Designing an antibody against a Vagococcus DUF2187 protein

A phenylalanine on one of the target's helices is the landmark of this site, met by both chains of the starting antibody. The target is a DUF2187 domain-containing protein from Vagococcus, possibly just one domain of it, and the binder is an Fv made of VH and VL. All structures and effects on binding here are computed predictions, not measurements.

Target: MIGVNKDNVELGEKYNCKTSLLEREFSGTIIAKYENTCIVELLSCAFEDSQKALEYNNRFVIGFNDLA

Starting design: VH: EVQLVESGGGLVQPGGSLRLSCAASGFNLRLLVIHWVRQAPGKGLEWVASIDAYDGDTSYADSVKGRFTISADTSKNTAYLQMNSLRAEDTAVYYCARSFRKNPYDSGYPPLDYWGQGTLVTVSS VL: DIQMTQSPSSLSASVGDRVTITCRASQSVSSYVAWYQQKPGKAPKLLIYSASKLYSGVPSRFSGSRSGTDFTLTISSLQPEDFATYYCQQLSSLPLTFGQGTKVEIK

Numbering runs sequentially along each chain, which makes the landmark Phe47. Binder residues are labelled VH or VL, and all others belong to the target.

The first candidate changes VH aspartate 106 to glutamate and VL tyrosine 49 to phenylalanine. The aspartate forms a salt bridge with Arg24, and the tyrosine lies against Phe47. Predicted affinity is about the same as at the start, so neither mutation is kept. Both contacts survive, though the longer acid also approaches the like charge of Glu48.

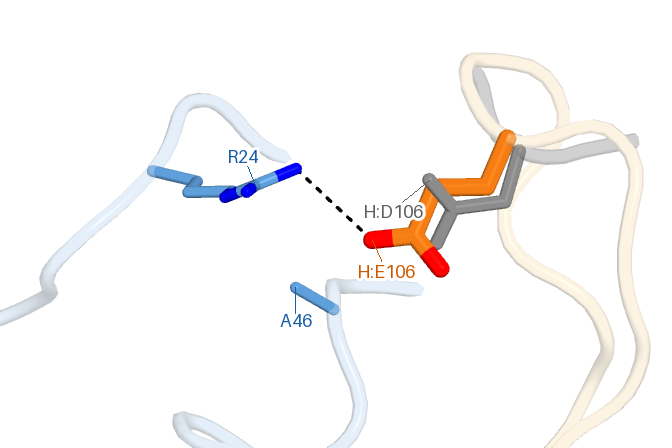
VH aspartate 106 to glutamate with target Arg24 and Ala46, showing the old side chain in gray, the new in orange and the target in blue. Throughout, dashed lines are the polar contacts of just the one model drawn; the description keeps to bonds found in a majority of the models.

Next comes VH proline 104 to asparagine, in CDR-H3, where the proline only grazes Ser27 and Ser44. With this mutation, predicted binding improves, and it is carried forward. The asparagine makes no lasting contact here, but Phe47 trades VH Phe100 and Pro111 for VH Asp106 and VL Tyr32, and VH Tyr105 reaches Arg24. Removing proline's rigid ring may let the loop settle differently.

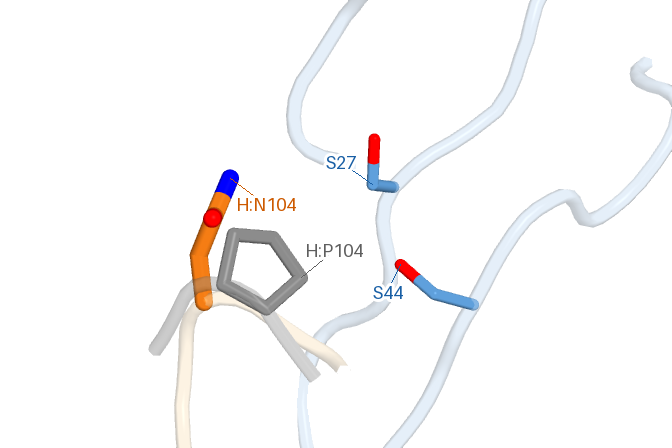
VH proline 104 to asparagine, with target Ser27 and Ser44.

VH phenylalanine 100 to alanine shortens a side chain resting on Ser50 and Leu54. Our model suggests that this leaves recognition essentially unchanged, and the phenylalanine stays. Alanine reaches the same residues while neighbouring contacts shuffle, so the ring seems dispensable at this stage.

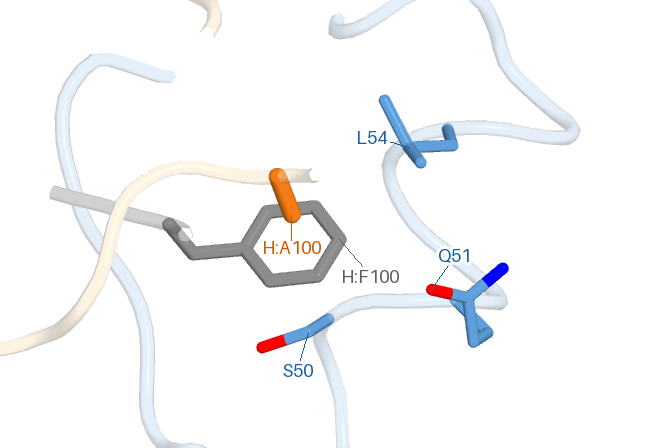
VH phenylalanine 100 to alanine, with target Ser50, Gln51 and Leu54.

VH proline 110 to leucine alters a contact with Phe47. This variant's computed binding is on par with the best design so far, and it is set aside. Leucine also touches Phe47, which regains VH Phe100 and Pro111 but loses VH Asp106 and VL Tyr32. The exchanges may simply cancel.

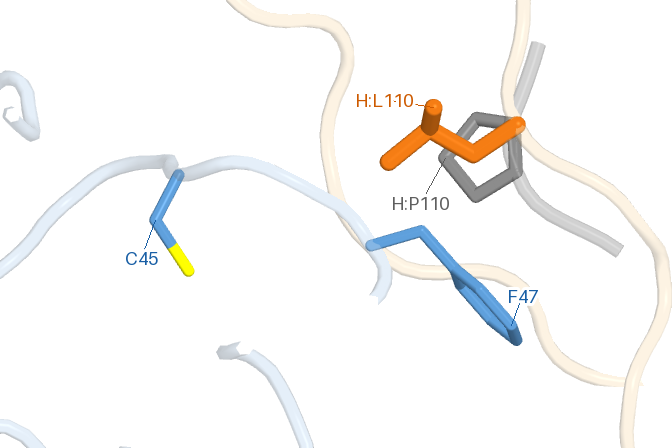
VH proline 110 to leucine, with target Cys45 and Phe47.

VH asparagine 103 to phenylalanine replaces a residue that touches Cys45 and hydrogen-bonds to its backbone. The candidate likely ranks above the best design so far as a binder, and takes its place. The ring spreads across Arg24, Phe26, Ser44, Cys45 and Ala46, and VH Asp106 regains its salt bridge with Arg24. Covering this partly nonpolar patch appears to be worth more than the hydrogen bond.

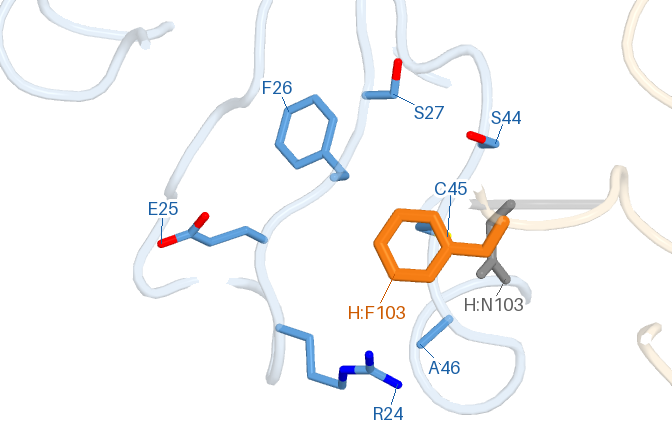
VH asparagine 103 to phenylalanine, with target Arg24 to Ser27 and Ser44 to Ala46.

In CDR-H1, VH leucine 31 to proline changes a residue lying against Glu41 and Asn58. Predicted affinity falls sharply, and the leucine stays. Proline only brushes Leu43 and Asn58. It probably lacks the reach, and may also strain the loop's backbone.

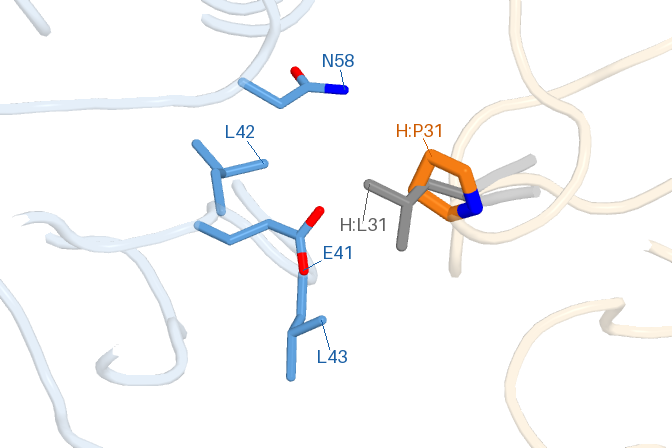
VH leucine 31 to proline, with target Glu41, Leu42, Leu43 and Asn58.

VH phenylalanine 103 to histidine changes the ring covering the patch around Phe26 and Cys45. Modelled binding weakens, so phenylalanine remains. Histidine keeps only Ser44 and Cys45, and the salt bridge from VH Asp106 to Arg24 disappears, although VH Tyr105 gains a hydrogen bond to Glu25. A smaller, more polar ring seems to cover this surface less well.

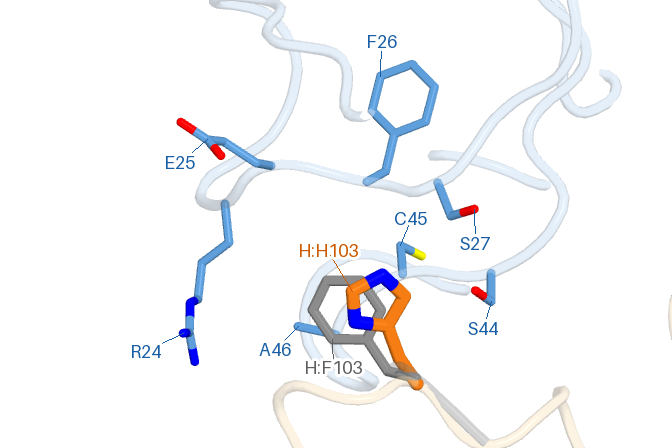
VH phenylalanine 103 to histidine, with target Arg24 to Ser27 and Ser44 to Ala46.

The next candidate combines VH leucine 32 to methionine with VH tyrosine 105 to phenylalanine. The leucine has no consistent target contact, and the tyrosine rests against Asn16. Our model suggests that the pair enhances recognition, and both are carried forward. Methionine reaches Leu54 and phenylalanine keeps Asn16, while VH Leu31 loses Glu41. The new hydrophobic contact is a plausible reason, but neither mutation is tested alone.

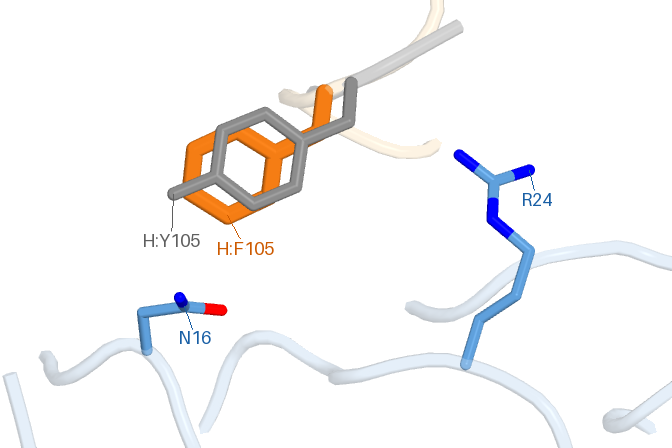
VH tyrosine 105 to phenylalanine, with target Asn16 and Arg24.

VH aspartate 106 to valine comes with VL lysine 53 to asparagine. The old residues form salt bridges with Arg24 and Glu48, respectively. This variant's predicted binding is far weaker than that of the best design so far, and it is dropped. Valine scarcely meets Arg24, and asparagine finds no steady partner. Losing the charge pairs probably explains the decline, though their shares cannot be separated.

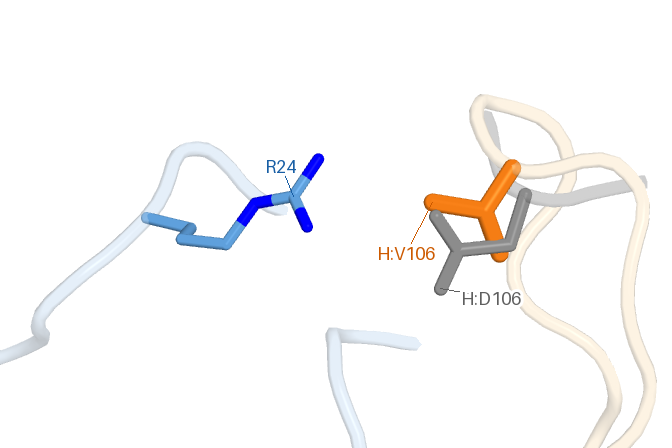
VH aspartate 106 to valine, with target Arg24.

VH arginine 30 to leucine is paired with VL tyrosine 55 to histidine. The arginine forms a salt bridge with Glu41, and the tyrosine sits against Phe47. The candidate likely ranks far below the best design so far as a binder, and is not kept. Leucine makes no stable contact, and histidine only skims Phe47. The missing charge, the reduced aromatic contact or both could be responsible.

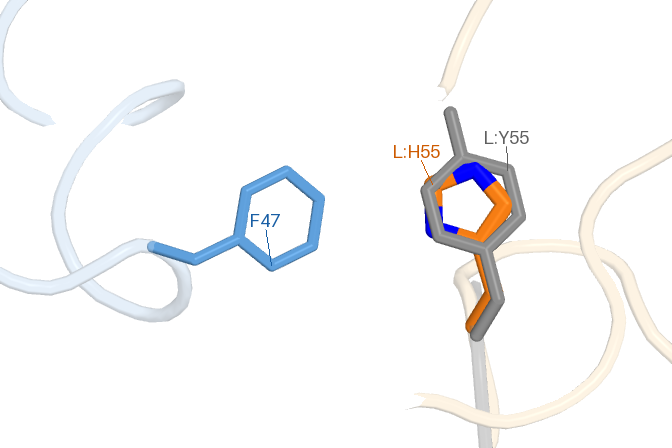
VL tyrosine 55 to histidine, with target Phe47.

VH aspartate 106 to arginine reverses the charge that pairs with Arg24. Predicted affinity is greatly diminished, and the aspartate stays. The new arginine has no lasting target contact, and VH Phe105 leaves Asn16. Repulsion from Arg24 is a likely cause, consistent with glutamate being tolerated earlier while the candidate carrying valine fares poorly.

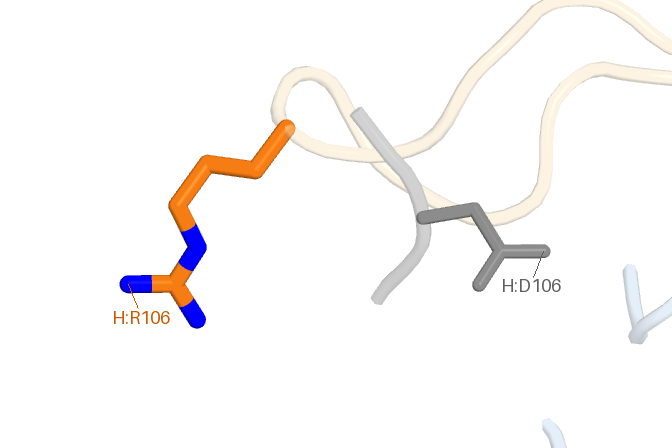
VH aspartate 106 to arginine, with the old binder overlaid on the new pose.

VH phenylalanine 103 to leucine puts a branched side chain in place of the ring now touching Phe26, Ser44, Cys45 and Ala46. Computed binding weakens greatly, and the mutation is discarded. The antibody can no longer be placed reliably, so its new contacts are unknown. Read alongside asparagine and histidine, this suggests the patch favors a side chain that is broad and flat as well as hydrophobic.

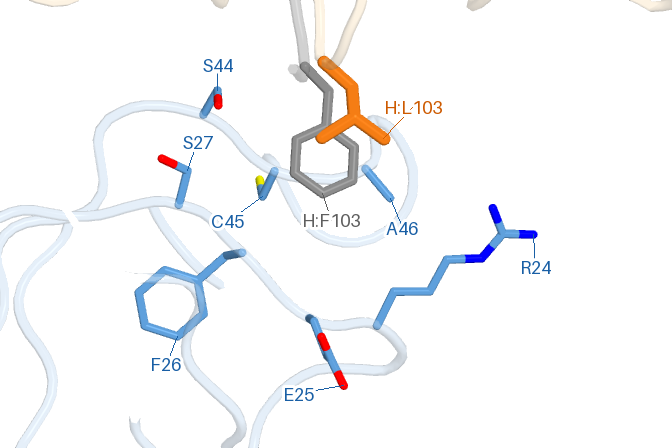
VH phenylalanine 103 to leucine, with target Arg24 to Ser27 and Ser44 to Ala46.

VH lysine 102 to histidine accompanies VH asparagine 104 to tyrosine. The lysine just brushes Ser44, to which the asparagine now makes a hydrogen bond. Our model suggests that the pair strongly hinders recognition, and neither is kept. Histidine still grazes Ser44, but tyrosine gives up the hydrogen bond and lies against Ser27, and VH Met32 loses Leu54. The bulky ring may shift the binder, though the change at position 102 could also matter.

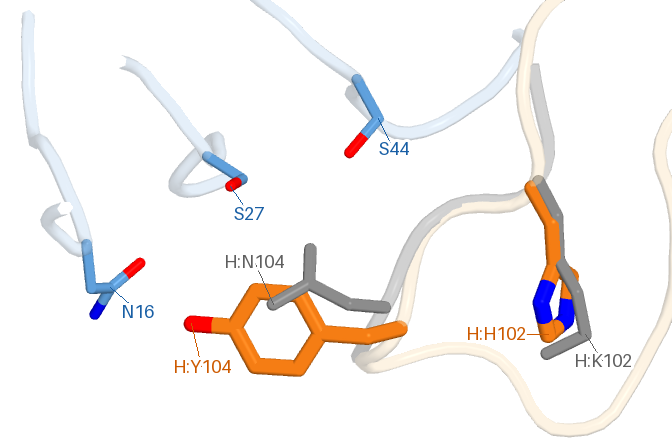
VH lysine 102 to histidine and asparagine 104 to tyrosine, with target Asn16, Ser27 and Ser44.

VH leucine 31 to tyrosine comes with VH phenylalanine 100 to threonine. The leucine touches Asn58, and the phenylalanine now spans Phe47, Ser50 and Leu54. This variant's modelled binding is weaker than that of the best design so far, so it is set aside. Tyrosine keeps Asn58 and hydrogen-bonds to Glu41, while threonine only skims Phe47 and Ser50. Lost helix contact may outweigh the new bond, but alanine's earlier tolerance at position 100 leaves that uncertain.

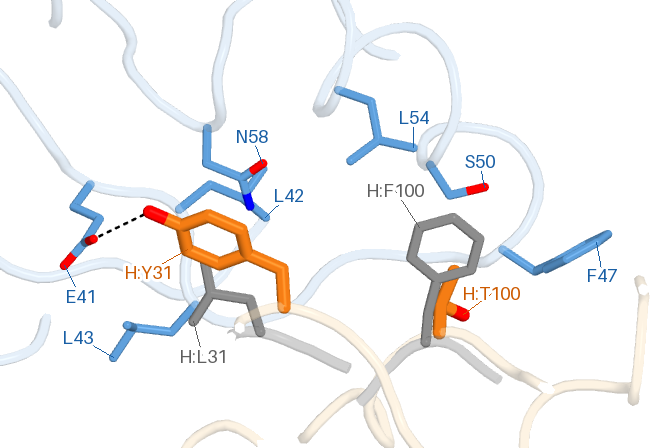
VH leucine 31 to tyrosine and phenylalanine 100 to threonine, with target residues including Glu41, Phe47, Ser50, Leu54 and Asn58.

VH phenylalanine 105 to serine removes the ring resting on Asn16. The candidate likely ranks far below the best design so far as a binder, and the ring stays. Serine makes no steady contact, VH Phe103 shifts away from Ala46, and VH Asp106 loses Arg24. An aromatic side chain here, whether tyrosine or phenylalanine, may help position its neighbours.

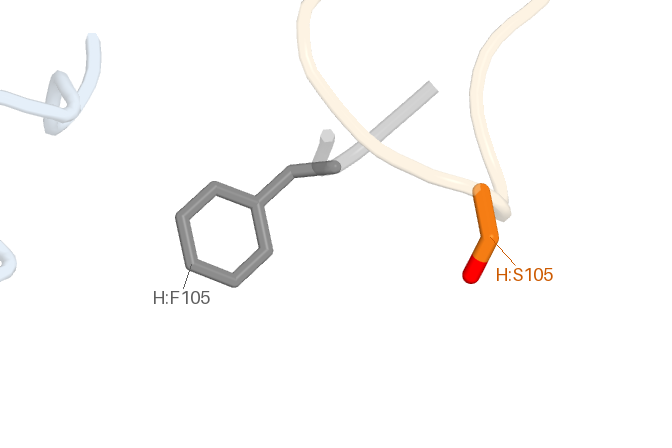
VH phenylalanine 105 to serine, with the old binder overlaid on the new pose.

The best design overall carries four VH mutations: leucine 32 to methionine, asparagine 103 to phenylalanine, proline 104 to asparagine and tyrosine 105 to phenylalanine. It is predicted to bind far better than the start, with moderate confidence in its interface.

Final design: VH: EVQLVESGGGLVQPGGSLRLSCAASGFNLRLMVIHWVRQAPGKGLEWVASIDAYDGDTSYADSVKGRFTISADTSKNTAYLQMNSLRAEDTAVYYCARSFRKFNFDSGYPPLDYWGQGTLVTVSS VL: DIQMTQSPSSLSASVGDRVTITCRASQSVSSYVAWYQQKPGKAPKLLIYSASKLYSGVPSRFSGSRSGTDFTLTISSLQPEDFATYYCQQLSSLPLTFGQGTKVEIK

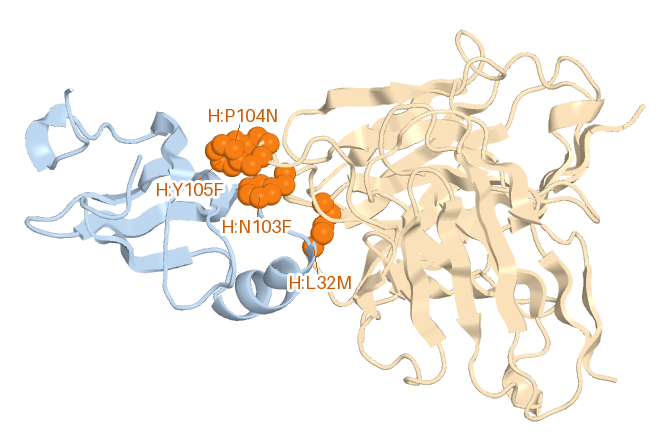
The whole final complex, with the target in pale blue, the binder in pale orange and the changed side chains as orange spheres.

For this target, the predictions most clearly favor particular side chains along CDR-H3: phenylalanine at VH 103 over the Phe26 and Cys45 patch, asparagine at VH 104 near Ser44, an aromatic ring at VH 105 against Asn16, and an acid at VH 106 facing Arg24. Phe47 stays surrounded by rings, including VH Phe100 and VL Tyr49 and Tyr55, while VH Leu31 meets Asn58 and VH Met32 reaches Leu54. Positive charges at VH 30 and VL 53, opposite Glu41 and Glu48, look worth keeping, although the evidence for them and for Met32 comes only from paired mutations. The predictions argue against proline at VH 31, smaller side chains at VH 103, serine at VH 105 and a positive charge at VH 106.